# Minibinder mutations against a DUF1801 domain-containing protein

The target is a DUF1801 domain-containing protein from the Terrabacteria group.

Target sequence: MAAPTTVDEYMAALPPERRAAVEHLRQTVRAAAPEATETISYLMPAFRTHGQFLVSFAAFKNHYSLFPASEAVIEALGEALTPYLAGKGTIRFPADTPIPTAIVTKIVKVRLAENEARAASEEVGERPRIPARTHPSEV

Starting binder: ESIKERIKELIKKIMEALEELEERGAGEQPVEEFEFFLEDLRDMDPEEVLEYLEELLKMLEKEIEEAQ

Every structure and every effect on binding here comes from computation, and none from experiment.

## p.Glu48Arg

We begin in the binder's third helix with p.Glu48Arg, which is predicted to be harmful. Glu48 lies against the target's Phe60 and Lys61 and hydrogen-bonds to the Lys61 backbone. With arginine, the binder can no longer be placed reliably. A positive side chain probably suits neither that hydrogen bond nor the neighboring lysine. The starting sequence remains our working design.

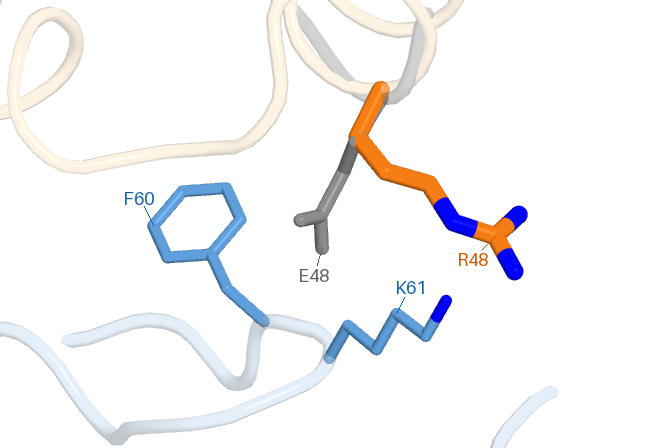
p.Glu48Arg laid onto the earlier pose near Phe60 and Lys61, with the old side chain gray, the new one orange and target residues blue. In every panel, a dashed line is a polar contact in that particular model; the text counts only contacts that most of the models share.

## p.Glu55Lys

Another charge reversal in that helix, p.Glu55Lys, is predicted to be neutral. The glutamate touches the target's Ala2 and Leu43, and lysine keeps only Leu43, while the binder's Glu32 gains a salt bridge to target Arg118. Charge seems to matter little at position 55, and we leave the working design alone.

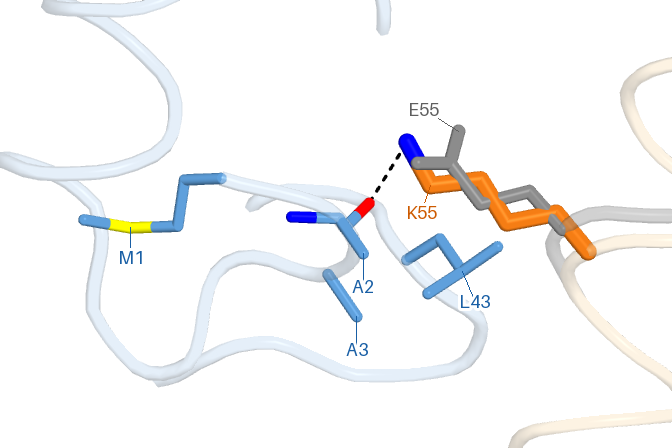
p.Glu55Lys with target Ala2, Ala3 and Leu43.

## p.Phe37Ile

In the second helix, p.Phe37Ile ranks far higher. Phenylalanine rests on the target's Met44, Phe60 and Phe67, and isoleucine trades Phe60 for Tyr42. The binder's Glu32 now reaches target Phe53, and its Glu33 hydrogen-bonds to target Ser56. Perhaps, in this setting, a smaller hydrophobic side chain lets the helix settle better. This variant becomes the working design.

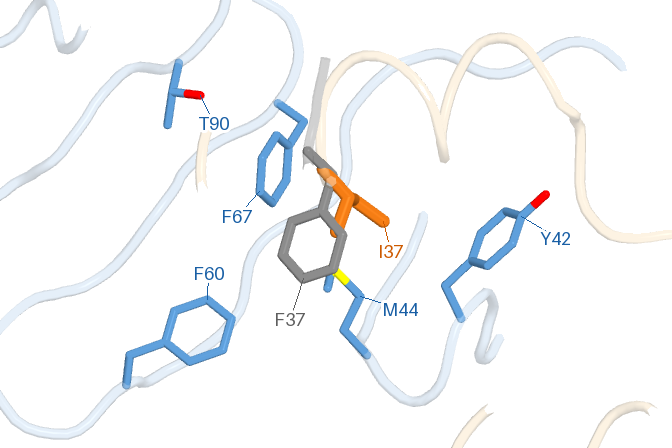
p.Phe37Ile among target Tyr42, Met44, Phe60 and Phe67.

## p.Gln29Ile

With p.Gln29Ile, in the loop before the second helix, we expect a weaker binder. Gln29 sits against the target's Ser41 and Tyr42, hydrogen-bonding to Tyr42 through both backbone and side chain. Isoleucine merely grazes Tyr42. The binder's Tyr52 gains target Met44, but its Glu32 loses Phe53. In this pose the polar anchoring appears useful, so Gln29 stays.

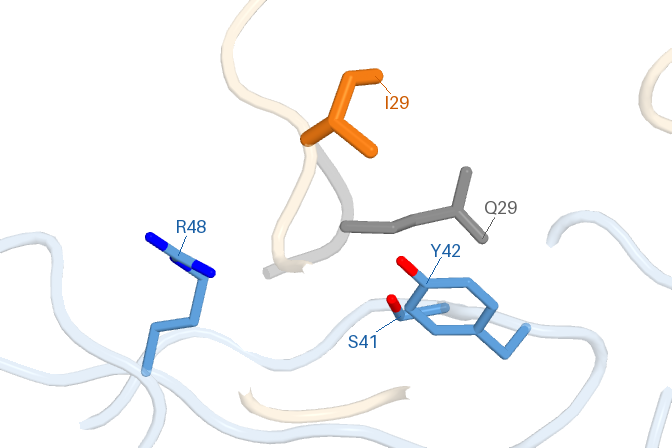
p.Gln29Ile beside target Ser41, Tyr42 and Arg48.

## p.Glu63Gln

Removing a charge late in the third helix, p.Glu63Gln, is predicted to be harmless. Neither glutamate nor glutamine makes lasting contact with the target, so the interface presumably has little use for this charge. The working design is unchanged.

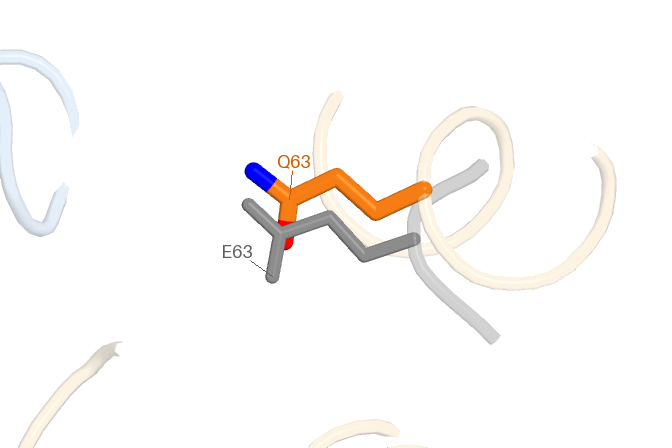
p.Glu63Gln, with no target residue near enough to draw.

## p.Glu48Pro and p.Leu56His

Together, p.Glu48Pro and p.Leu56His, both in the third helix, are predicted to be strongly deleterious. Glu48 had engaged the target's Phe60 and Lys61, and Leu56 its Tyr42 and Leu43. Now no dependable pose emerges. Proline cannot supply the side-chain hydrogen bond, and histidine brings polarity to a hydrophobic patch. Either could be responsible, and we keep neither.

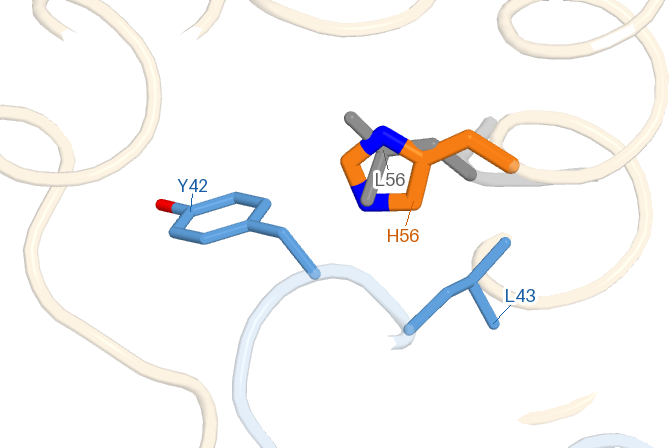
p.Leu56His next to target Tyr42 and Leu43.

## p.Asp40Ala and p.Glu48Leu

The pair p.Asp40Ala, in the second helix, and p.Glu48Leu, in the third, ranks far lower. Asp40 has a hydrogen bond to the target's Ser65 and a salt bridge to Arg92. Alanine loses both, though it still touches Phe67 and Thr90. Leu48, meanwhile, has no steady partner in place of Phe60 and Lys61. Polar anchoring goes at both sites, so we cannot apportion the blame. The working design stands.

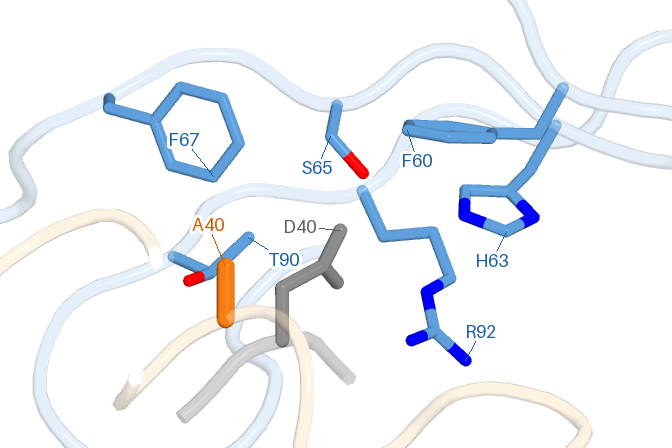
p.Asp40Ala with target Ser65, Phe67, Thr90 and Arg92.

## p.Gly27Ala, p.Gln29Ile and p.Leu60Val

Combining p.Gly27Ala and p.Gln29Ile in the loop with p.Leu60Val in the third helix is expected to hurt. Positions 27 and 60 make no persistent target contact, before or after. Ile29 retains the target's Ser41 and Tyr42 and the backbone hydrogen bond, but lacks glutamine's side-chain bond. The binder's Asp43 also loses a salt bridge to target Arg92. The result echoes p.Gln29Ile alone, although the other mutations may contribute, and we set it aside.

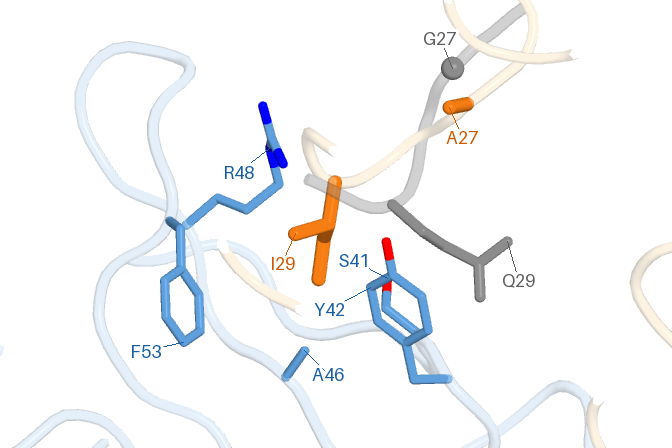
p.Gln29Ile and p.Gly27Ala near target Ser41, Tyr42, Arg48 and Phe53.

## p.Gln29Ile and p.Phe34Met

When the loop mutation p.Gln29Ile comes with p.Phe34Met in the second helix, the variant ranks higher. The pose shifts. Ile29 gives up glutamine's hydrogen bonds but nestles against the target's Ser41, Tyr42 and Phe53, while Met34 touches Tyr42 as phenylalanine did. The binder's Glu28 takes over the polar role, hydrogen-bonding to Ser41 and, through its backbone, to Tyr42.

Since p.Gln29Ile alone ranks lower, flexible methionine may permit an arrangement that suits isoleucine. We have not seen p.Phe34Met by itself, though. Both mutations enter the working design.

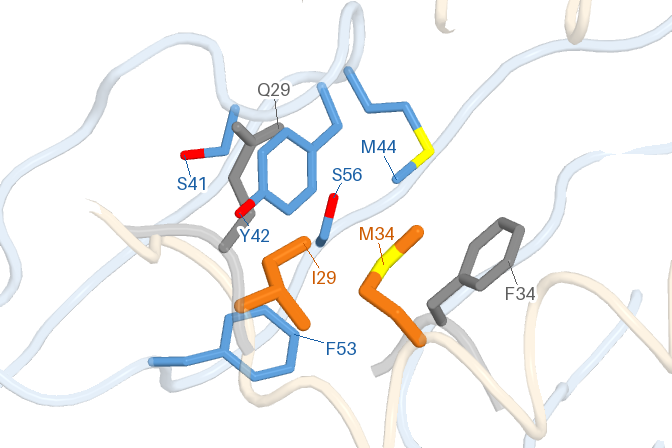
p.Gln29Ile and p.Phe34Met, with the old binder laid onto the new pose, near target Ser41, Tyr42, Met44 and Phe53.

## p.Ile37Phe

Restoring phenylalanine in the second helix, p.Ile37Phe, is predicted to be beneficial. In the shifted pose, Ile37 reaches only the target's Phe67, whereas the ring covers Met44, Phe60 and Phe67. The binder's Ile29 also gains Phe67, and its Met34 gains both Met44 and Phe67.

Remember that the opposite mutation ranked far higher earlier. The preferred size here seems to depend on the neighbors, and replacing Phe34 may have made room for a ring at 37. We carry Phe37 forward.

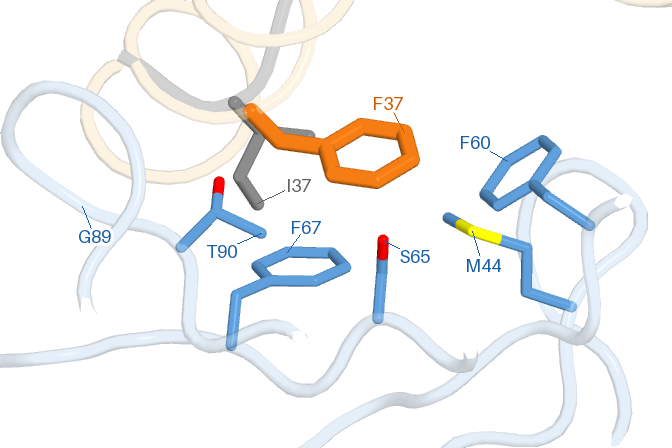
p.Ile37Phe among target Met44, Phe60, Ser65 and Phe67.

## p.Leu56Glu

In the third helix, p.Leu56Glu is expected to give a much weaker binder. Leucine lies on the target's Tyr42, and glutamate touches both Tyr42 and Leu43, but a carboxylate is probably costly to bury against them. The binder's Glu28 also slips off Tyr42 toward target Thr39 and Arg48. Touching more of the target need not mean suiting it, and Leu56 stays.

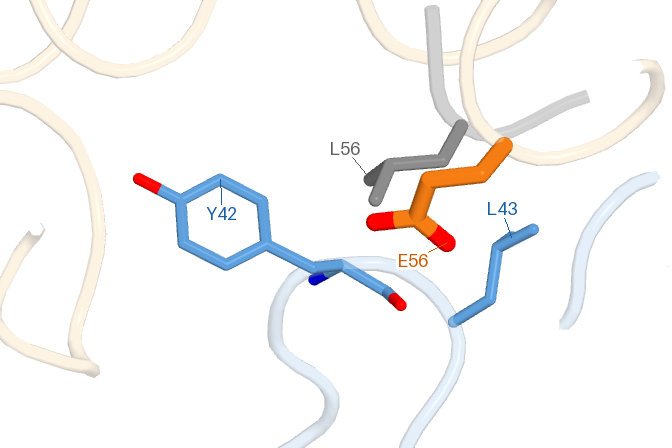
p.Leu56Glu against target Tyr42 and Leu43.

## p.Asp40Tyr and p.Glu63Leu

We next pair p.Asp40Tyr in the second helix with p.Glu63Leu in the third, and the prediction is very harmful. Asp40 hydrogen-bonds to the target's backbone from Lys88 to Thr90, while Glu63 only brushes Tyr42. The variant yields no trustworthy pose. A bulky ring crowding that target loop is the likelier cause, but the mutations are not separated. Both are dropped.

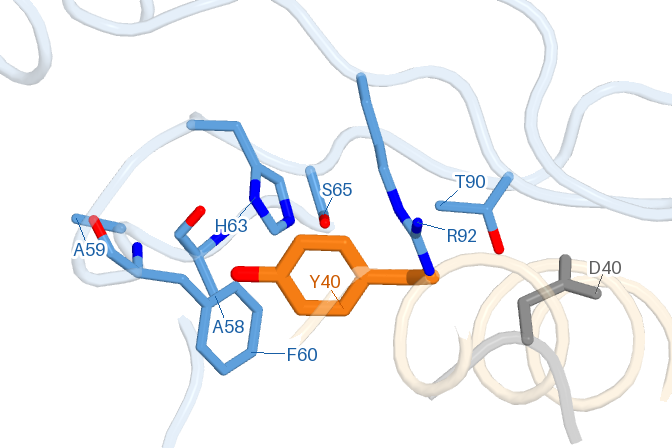
p.Asp40Tyr laid onto the earlier pose near target Phe60, His63, Ser65, Thr90 and Arg92.

## p.Glu33Ile

The second-helix mutation p.Glu33Ile ranks about level with the working design. Glutamate rests on the target's Phe53 and Pro68, and isoleucine adds Phe67. However, the binder's Met34 loses target Met44, and its Leu41 loses Phe60. The hydrophobic gain may simply be offset, and we retain Glu33.

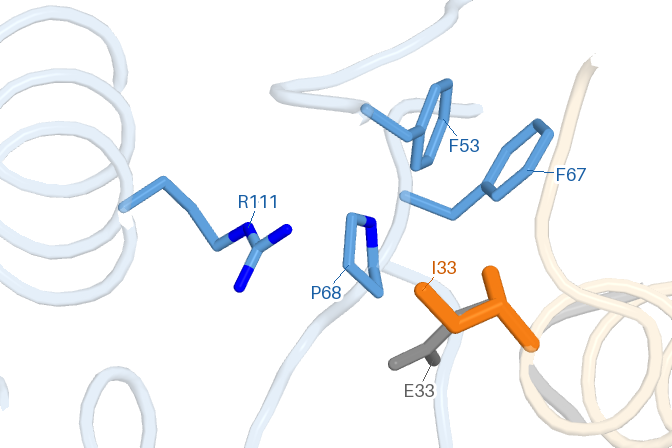
p.Glu33Ile with target Phe53, Phe67 and Pro68.

## p.Glu55Gly

Removing a third-helix side chain altogether, p.Glu55Gly, is predicted to be neutral. Glutamate leans on the target's Leu43, which glycine hardly reaches. Taken with the lysine variant, this suggests that the contact contributes little. The working design stays as it is.

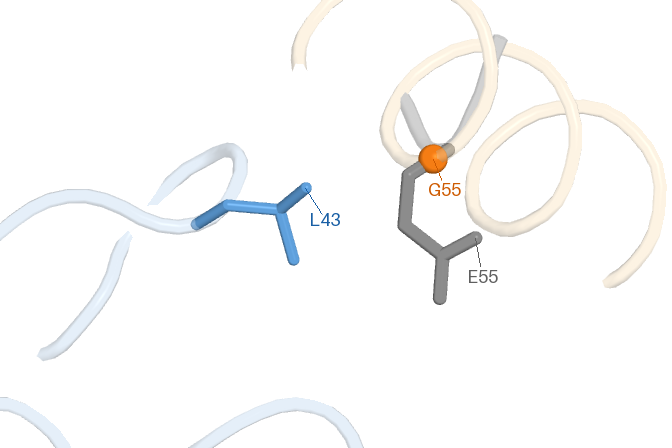
p.Glu55Gly beside target Leu43.

## p.Asp40Ser, p.Met44Ser and p.Glu55Lys

The combination of p.Asp40Ser in the second helix, p.Met44Ser in the following loop and p.Glu55Lys in the third helix is expected to help. Ser40 surrenders aspartate's hydrogen bonds to the target's Lys88–Thr90 loop, but fits against Ala86 and Thr90 and keeps a backbone bond to Arg92. The binder's Met44 had rested on target Phe60, His63 and Arg92, and serine instead hydrogen-bonds to His63 and Arg92. Lys55 scarcely touches Leu43.

The binder's Phe36 also gains target Gly89, and its Phe37 gains Ser65. Small polar side chains plausibly allow a closer fit, and Lys55 was predicted to be neutral earlier, but no single mutation can claim the credit. All three join the working design.

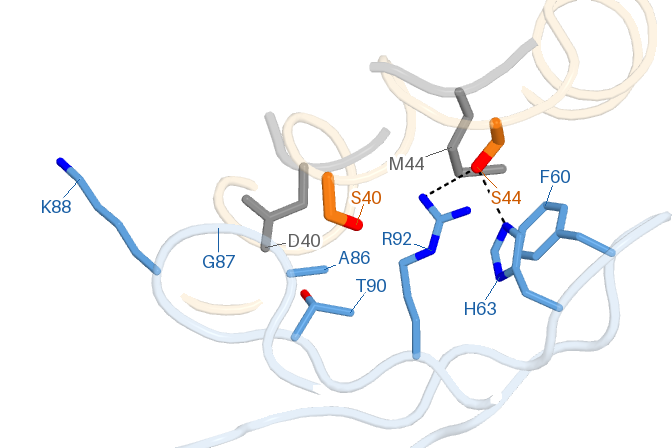
p.Asp40Ser and p.Met44Ser near target His63, Ala86, Thr90 and Arg92.

## p.Leu18Phe and p.Glu48Ile

With p.Leu18Phe in the first helix and p.Glu48Ile in the third, the design ranks far lower. Phe18 touches the target's Tyr42, just as leucine did. Ile48 abandons Phe60 and Lys61 and only skims target Met1, and the binder's Ser44 loses its hydrogen bonds to His63 and Arg92. Losing Glu48 is the natural suspect, given the other variants at that position, though Phe18 may share the blame. Neither is kept.

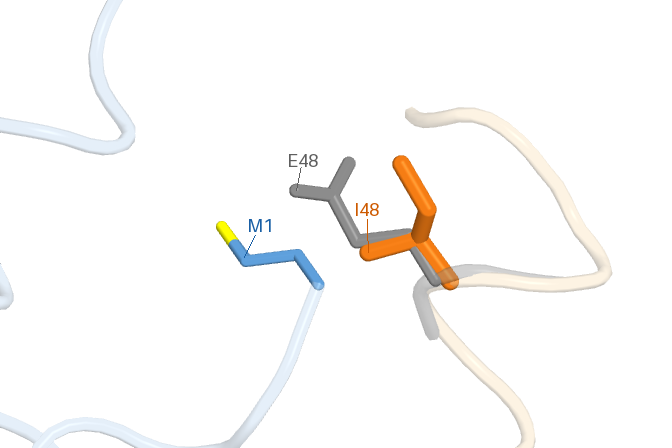
p.Glu48Ile near target Met1, with the old binder laid onto the new pose.

## p.Leu41Trp

Enlarging a second-helix residue, p.Leu41Trp, is predicted to be deleterious. Tryptophan contacts the target's Phe60 as leucine does, finding no new partner, while the binder's Ser44 loses its hydrogen bond to target His63. The extra bulk may nudge the adjacent loop out of place, so we keep Leu41.

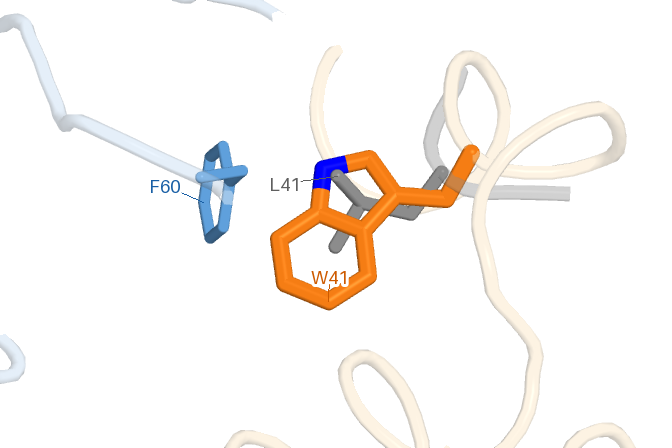
p.Leu41Trp against target Phe60.

## What this target wants from a binder

The best design overall carries p.Gln29Ile, p.Phe34Met, p.Asp40Ser, p.Met44Ser and p.Glu55Lys, with phenylalanine back at position 37. It ranks far higher than the start, and its interface is predicted with confidence.

Final binder: ESIKERIKELIKKIMEALEELEERGAGEIPVEEMEFFLESLRDSDPEEVLEYLEKLLKMLEKEIEEAQ

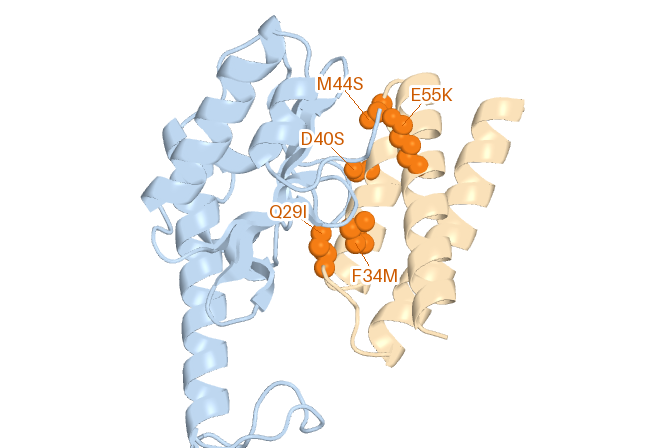
The final complex, with the target pale blue, the binder pale orange and side chains that differ from the start as orange spheres.

The predictions favor a hydrophobic center fitted as a unit. The binder's Ile29, Met34 and Phe37 together cover the target's Tyr42, Met44, Phe53, Phe60 and Phe67, and the ranking of mutations at 29 and 37 reverses with their surroundings. Binder Leu18, Tyr52, Leu56 and Met59 gather around target Tyr42 and Leu43, where position 56 does best staying nonpolar.

Around that center, the predictions favor well-placed polar groups. Binder Glu48 holds the target's Lys61 backbone, and every variant replacing it ranks lower, although only arginine is tried alone. Binder Glu28 anchors at target Ser41 and Tyr42, while serines at 40 and 44, favored as part of a combination, suit the region around target His63, Thr90 and Arg92.

Binder positions 33, 55 and 63 tolerate the single mutations tried. What the predictions argue against is replacing Glu48, putting a charge at 56, or adding bulk at 41 and probably at 40.